# Recognizing a strand edge and helix on a RimI-like acetylase

An exposed β-strand beside a helix poses two chemical problems at once. The strand's backbone offers hydrogen bonds that demand precise geometry, while the neighbouring side chains form a partly nonpolar surface that must be covered without stranding polar groups away from water. Here the site belongs to a ribosomal protein S18 acetylase RimI-like enzyme from Mucilaginibacter, and its partner is a 74-residue minibinder.

Target sequence: MTGLHIREFKEDDSHVLRDIYLISRTQTFTWFDTSEYKVDDFDKDTQGEHILVADYDGAVIGFISCWLPDNFIHHLFVHPAYVQQGVGKVLLNAAIATLHRPVTLKCLIHNENAVAFYRSQGWQIVERGQGKSGDYYLMDLL

Starting binder: MKSLAERLIEIAEENGIEIPGDIDAESEEDAEEIAEKLKEIFEKAGLDVELKKDEYIILIKSNGEIVYFPLKLK

Modelled complex:
């Protein structure tokens, strides 16, 4: 995708990331009631995390949020208009280049597209767990 | 003021290299040569850069700012 680079989050990005986080989760989590999701969930859910953004010709179209102490990827979202164009892969690769291996993440089991994506990128399922938003796979990249 | 990304893109274009997204490497050796050329170009332009390459990304750090450009292997 020509014109795409990844950079560090800036406070001025917050408004667009709040929108991406809300819209993407609402459209992705079709097995779950998302009617109570709020715009400011982004700020709470990423507090203290290291955030990289996808910049497409000056427009922010996605982000990845990492909890650095554990080399853990917490969130990866791409604006619905830009999905399936390689943006998620570039965000993921940028985070991996920043983190130390092994890198881990949790992916909701019902999010079949995301599970397939991570497996296509070499991530392995380590175990299952239960969370507030449903059952998840713990996955790692060695 | 221009961001690090804007400066890097502009300098690369002036030297015949289009970033981001259009760097197509034929092999790992080719990708390493491209990365070495970019570092040399940026240093000649006066940037103090640290450049790291892996299979899919080129990471460039300068003065505490970090930018990532996608790298494609054919």
């Amino acid at each position: 995708m020509t014109g795409l680079h990844i950079r560090e989050f800036k406070e001025d990005d917050s408004h667009v990331l709040r929108d991406i986080y809300l819209i993407s989760r609402t459209q992705t989590f079709t097995w779950f009631d998302t009617s109570e999701y709020k715009v400011d969930d982004f700020d709470k859910d990423t507090q203290g995390e290291h955030i990289l953004v996808a910049d497409y010709d000056g427009a922010v179209i996605g982000f990845i949020s990492c909890w650095l102490p554990d080399n853990f990827i917490h969130h990866l979202f791409v604006h619905p208009a830009y999905v399936q164009q390689g943006v998620g892969k570039v965000l993921l690769n940028a985070a991996i280049a920043t983190l130390h291996r092994p890198v881990t993440l949790k992916c909701l089991i019902h999010n079949e597209n995301a599970v397939a994506f991570y497996r296509s990128q070499g991530w392995q399922i380590v175990e299952r767990g239960q969370g507030k938003s449903g059952d998840y796979y713990l996955m790692d990249l060695l | 003021m221009k961001s690090l990304a804007e400066r890097l893109i502009e300098i690369a274009e002036e030297n015949g290299i289009e970033i981001p997204g259009d760097i197509d490497a034929e092999s790992e050796e080719d990708a390493e040569e491209i990365a070495e050329k970019l570092k040399e170009i940026f240093e000649k332009a006066g940037l103090d850069v640290e450049l790291k390459k892996d299979e899919y990304i080129i990471l460039i750090k300068s003065n505490g700012e970090i930018v990532y450009f996608p790298l494609k292997l054919k």

All structures and outcomes here are a model's predictions, not laboratory measurements.

At the start, binder Tyr68, on strand 4, pairs its backbone with target Ile6. It also lies against target Ile6, Leu52 and Ala94 and hydrogen-bonds to Thr98. Binder Tyr56, Ile57 and Pro70 meet the target helix at Asn93, Ala94 and Val90, respectively, while binder Ala5, Val67 and Phe69 gather around target His5.

## The rim of the interface

The first variant combines E18V, K52E and I66L, and its predicted binding is much weaker. The model cannot place it with confidence. Binder Glu18 and Ile66 only graze the target in the starting design, but Lys52 hydrogen-bonds to the backbone of target Ala97. Glutamate cannot donate that bond, a possible cause that cannot be separated from the other replacements.

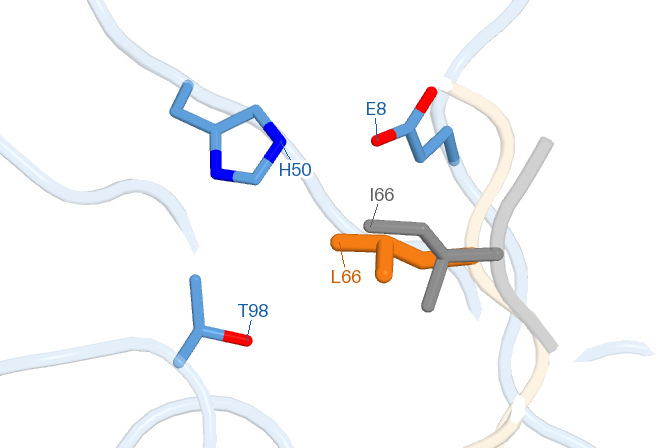
Binder replacement I66L near target Glu8, His50 and Thr98, with the old side chain gray, the new one orange and target residues blue. Here and below, any dashes link polar atoms that lie close in one sampled model; the text counts only contacts that most of the models share.

With Y56S, G64K and F69S, predicted binding is much weaker than for the starting design, and no reliable pose emerges. Serines replace the rings that cover target Asn93 and His5, and lysine replaces a glycine that skims target Glu8. Lost aromatic surface is a plausible explanation, though no single replacement can be blamed.

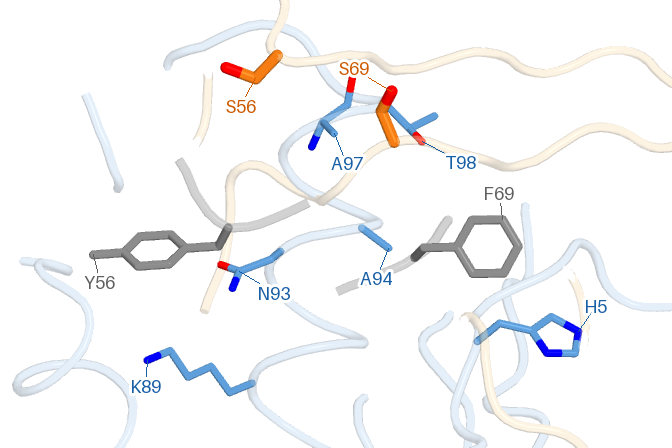
F69S and Y56S laid onto the earlier design's pose, with target residues including His5, Lys89 and Asn93.

## The face of the target helix

I57G, on binder strand 3, makes predicted binding stronger. Glycine gives up isoleucine's contact with target Ala94, and the surroundings adjust. Binder Leu59 settles against target Ala97 and Thr98, and binder Ile66 gains a backbone hydrogen bond to target Glu8. Binder Val67 leaves target His5, while Tyr68 trades target Leu52 and Thr98 for broader contact along the helix. Removing the branched side chain seems to make room for a better fit, and this becomes the best design so far.

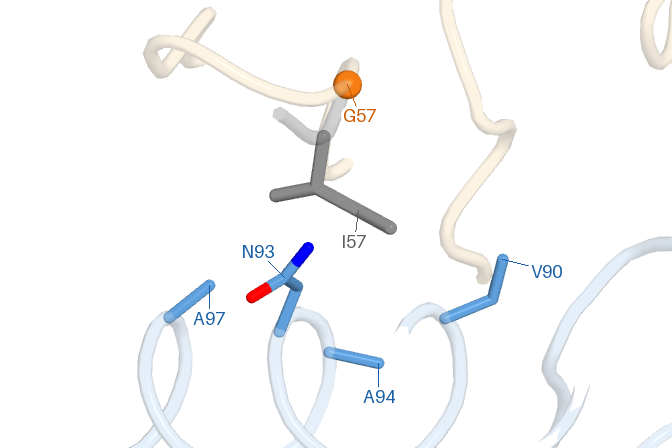
I57G opposite target Val90, Asn93, Ala94 and Ala97.

At the same position, G57L gives much weaker predicted binding. Leucine touches target Asn93 and Ala94, but the rearrangement reverses: binder Tyr68 returns to its earlier partners, Leu59 leaves the helix and Ile66 loses its hydrogen bond. A bulky side chain here apparently costs its neighbours more than it contributes.

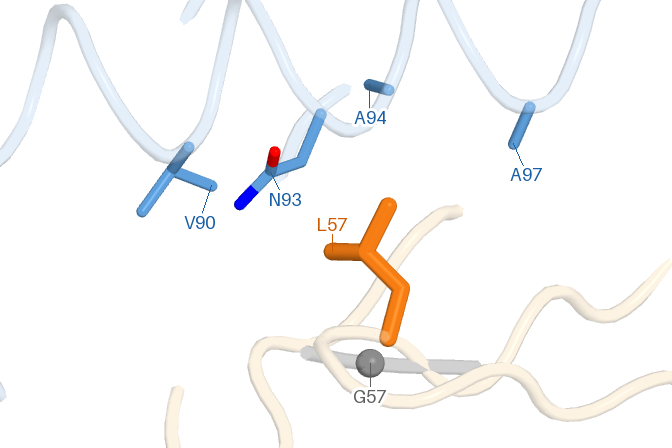
G57L with target Val90, Asn93, Ala94 and Ala97.

Y68L weakens predicted binding. Leucine keeps the backbone pairing and the contacts with target Ile6 and Ala94, but no longer reaches Val90, Asn93 or Ala97. Some contacts elsewhere shift too, with binder Ile66 replacing Leu59 against target Thr98. The long, flat tyrosine probably spans the strand and helix better than a shorter aliphatic group.

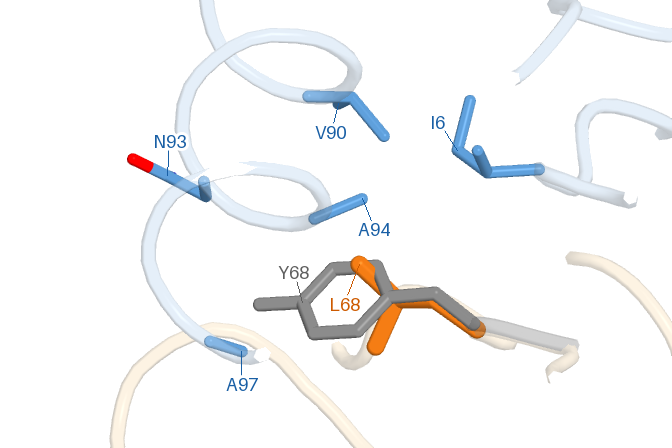
Y68L beside target Ile6, Val90, Asn93, Ala94 and Ala97.

For L59E, predicted binding is much weaker, and the binder has no dependable placement. Leucine at this position covers target Ala97 and Thr98, both of which carry methyl groups. A carboxylate would have to shed water there with no positive charge on either residue to compensate, which likely explains the loss.

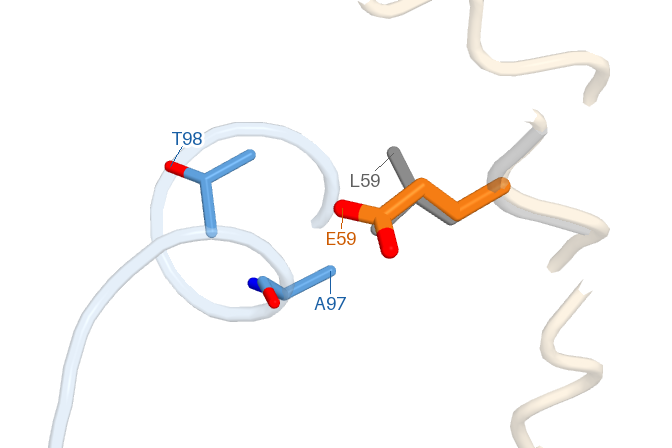
L59E next to target Ala97 and Thr98.

## The binder's loops and their surroundings

G64N strengthens predicted binding and is carried forward. Glycine and asparagine alike only brush target Glu8, so the contacts do not explain the gain. Asparagine is common in tight turns and may suit this loop's shape.

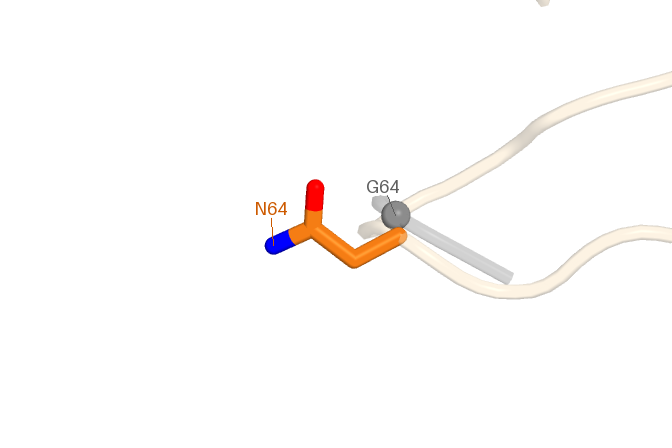
G64N, with no target residue near enough to be drawn.

The pair P20R and E55K yields stronger predicted binding, and both join the best design so far. Binder Arg20, like proline, rests on target Thr2 and pairs its backbone with Gly3. Binder position 55 has no persistent target contact in either form. Both replacements make the acidic binder less negative, which may help, but the contacts offer no explanation and neither replacement is tested alone.

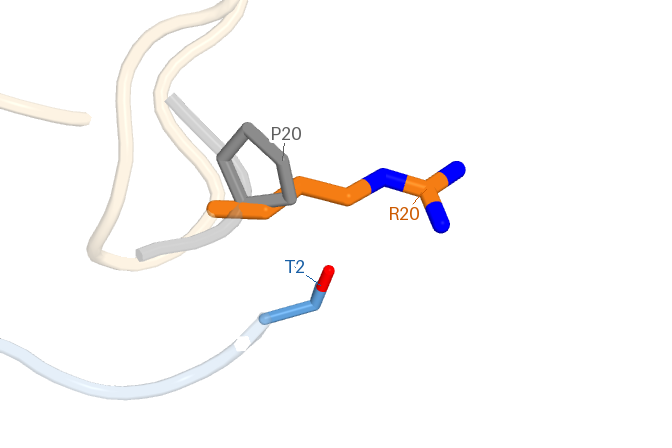
P20R beside target Thr2.

With D54V, on binder strand 2, predicted binding becomes much weaker. Aspartate hardly reaches target Asn93 and Ala97, whereas valine sits against Ala97. Meanwhile binder Tyr68 loses that alanine, and binder Tyr56 loses a contact with target Lys89. As at position 57, a new nonpolar contact may come at the expense of more useful ones.

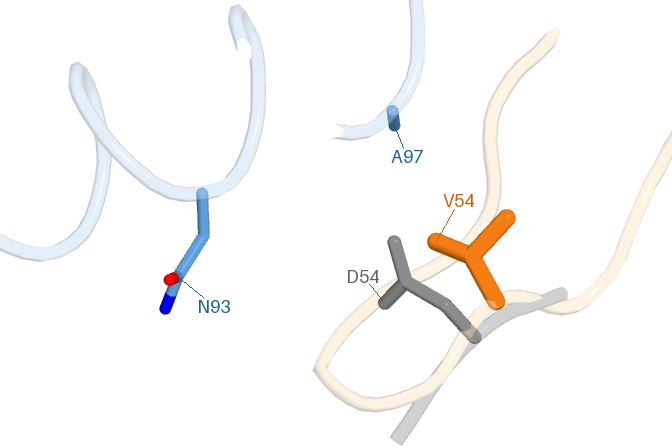
D54V near target Asn93 and Ala97.

## Along the paired strands

Y68F leads to weaker predicted binding. Phenylalanine preserves the backbone pairing with target Ile6 and most of the packing, but touches target Val90 instead of Ala97. Binder Tyr56 also parts from target Lys89. The tyrosine hydroxyl shows no hydrogen bond to the target in the best design so far, so its value may lie in added reach or in positioning the ring.

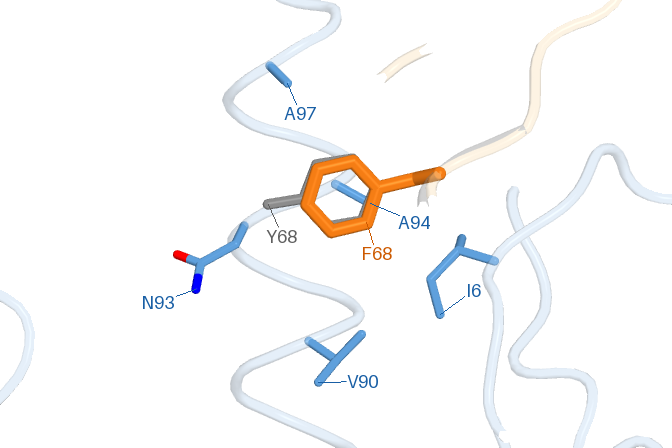
Y68F among target Ile6, Val90, Asn93, Ala94 and Ala97.

On its own, I66L leaves predicted binding essentially unchanged and is not kept. Both isomers lie against target Glu8 and Leu52. The backbone hydrogen bond to Glu8 disappears, as does the contact of binder Tyr56 with target Lys89, at no evident cost. Either side chain appears adequate for this patch.

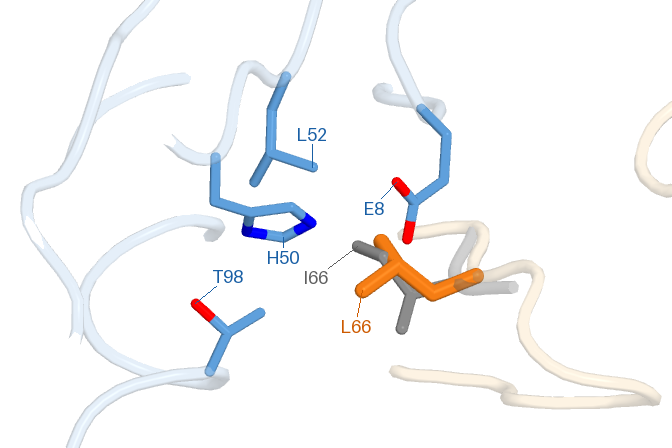
I66L with target Glu8, His50, Leu52 and Thr98.

When E43S, E65D and I66L come together, predicted binding is stronger, and all three are retained. Binder Leu66 still covers target Glu8 and Leu52 and now pairs backbone to backbone with Glu8. The shorter Asp65 largely withdraws from that glutamate, perhaps easing repulsion between like charges. Position 43, on binder helix 2, makes no lasting target contact before or after. Since I66L alone is neutral, the gain seems to need at least one of its companions.

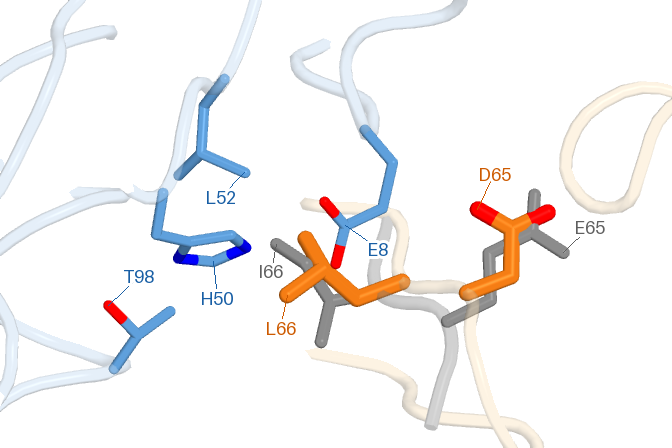
I66L and E65D near target Glu8, His50, Leu52 and Thr98.

D65L makes predicted binding much weaker. Leucine leans on target Glu8, which aspartate only skims, and other contacts are unchanged. Hydrocarbon against a carboxylate may hinder its hydration without offering a polar partner, so closer contact need not be favorable.

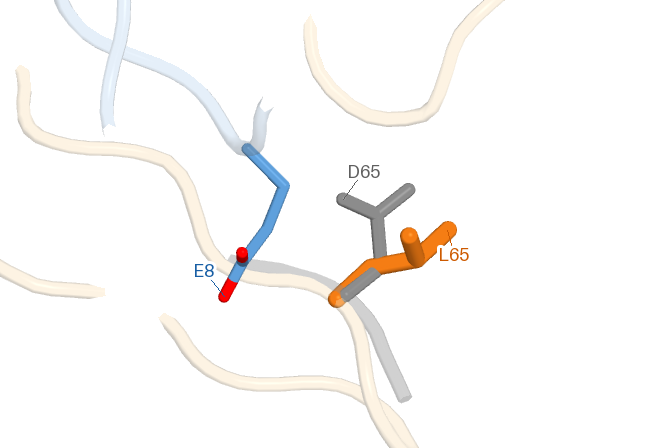
D65L beside target Glu8.

## Across the strand, helix and N-terminal segment

The variant carrying D22Q, Y68D and P70I shows much weaker predicted binding, with no trustworthy pose. In the best design so far, binder Asp22 pairs its backbone with target Leu4, Tyr68 bridges strand and helix, and Pro70 rests on target Val90. Exchanging the central ring for a small charged group is a likely liability, although the other replacements may contribute.

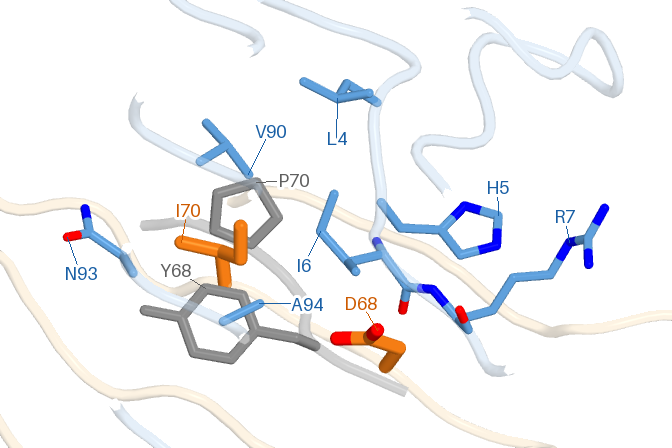
Y68D and P70I laid onto the earlier design's pose, with target residues including Ile6, Val90, Asn93 and Ala94.

Together, G57L, L59M and Y68F weaken predicted binding. Binder Leu57 meets target Asn93 and Ala94, but Met59 lacks leucine's hold on Ala97 and Thr98. Binder Phe68 moves from target Asn93 and Ala97 to Leu52 and Thr98, and binder Leu66 loses Leu52. The pattern resembles that of G57L alone, again suggesting that bulk at position 57 displaces the ring.

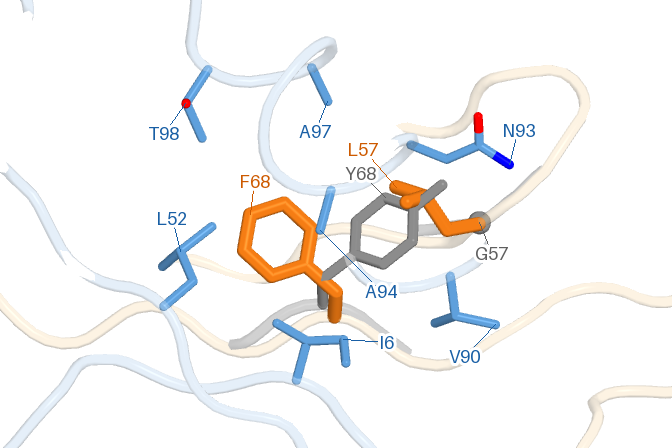
Y68F and G57L with target Ile6, Leu52 and helix residues including Asn93, Ala94 and Thr98.

For G21N, D65N and L66Y, predicted binding is much weaker. Binder Tyr66 keeps its backbone pairing, but lies against target His50 and Thr98 instead of Glu8 and Leu52, while Asn65 moves onto target Glu8. In the binder loop, Asn21 gains a hydrogen bond to the backbone of target Gly3, yet Asp22 loses its pairing with target Leu4 and Arg20 leaves target Thr2. Either the disturbed loop or the larger residue at 66 could be responsible.

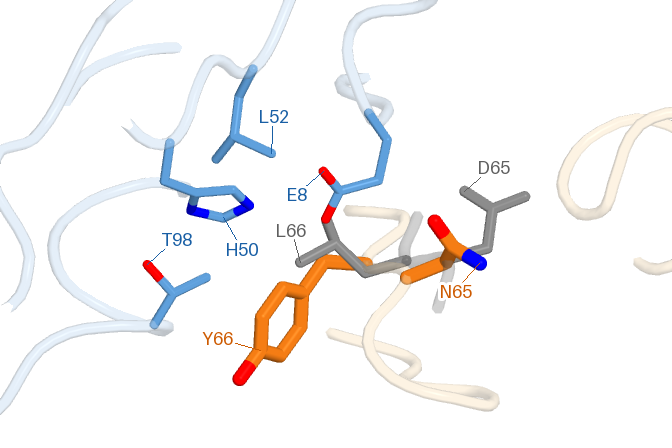
L66Y and D65N beside target Glu8, His50, Leu52 and Thr98.

Combining G21V with P70E gives much weaker predicted binding and leaves the binder's position uncertain. Binder Gly21 barely meets the target, but lies between two residues that pair with its backbone, and valine may restrict that loop. Glutamate puts a charge where proline covers the nonpolar target Val90. Both explanations remain inferences.

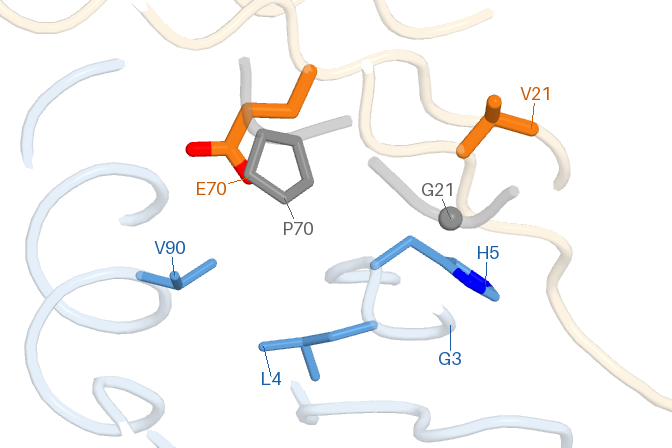
G21V and P70E laid onto the earlier design's pose, with target Gly3, Leu4, His5 and Val90.

With G57L, D65E and Y68F, predicted binding is much weaker. Binder Leu57 again occupies target Asn93 and Ala94, and Phe68 shifts toward target Leu52 and Thr98. Binder Glu65, like aspartate, only grazes target Glu8. Although hydrogen bonds to target Met1 and Glu8 are gained, binder Arg20 and Asp22 lose their backbone pairing with target Gly3 and Leu4. Crowding at the helix may spread to the loop, but the replacements' effects cannot be separated.

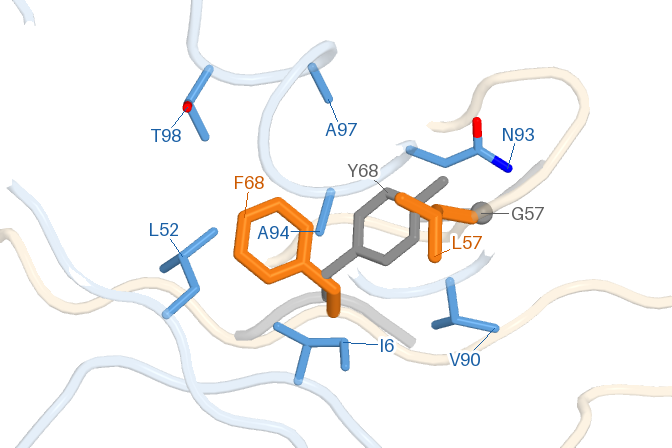
Y68F and G57L among target residues including Ile6, Leu52, Asn93, Ala94 and Thr98.

## What the site asks of a binder

The best design overall carries P20R, E43S, E55K, I57G, G64N, E65D and I66L. Its predicted binding is much stronger than that of the starting design, and its interface is modelled with confidence.

Final binder: MKSLAERLIEIAEENGIEIRGDIDAESEEDAEEIAEKLKEIFSKAGLDVELKKDKYGILIKSNNDLVYFPLKLK

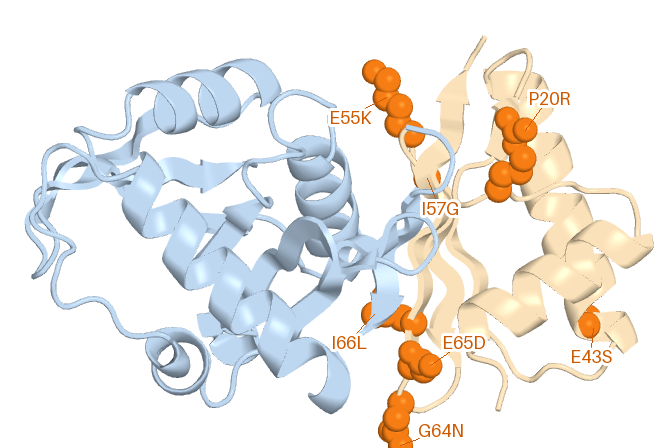
The whole final complex, with the target pale blue, the binder pale orange and side chains that differ from the start as orange spheres.

The predictions favor a binder that follows the target's exposed backbone, with binder residues 20, 22, 68 and 66 hydrogen-bonding to target Gly3, Leu4, Ile6 and Glu8, respectively. Against the helix, they favor tyrosine at binder position 68, glycine at 57, apparently to leave the ring room, and nonpolar leucine at 59 over target Ala97 and Thr98. Leucine or isoleucine at 66 covers target Leu52. Small polar residues suit the binder's rim, as in Asp54, Asn64 and Asp65. Binder Gly21, Tyr56, Phe69 and Pro70 are reasonable to preserve, as are Arg20 and Lys55, though the evidence for them comes only from combined replacements.

The predictions disfavor bulk at binder position 57, a negative charge at 59, a smaller residue at 68, and nonpolar replacements for the aspartates at 54 and 65. On this surface, an added contact is best judged by what it does to the packing and backbone pairing around it.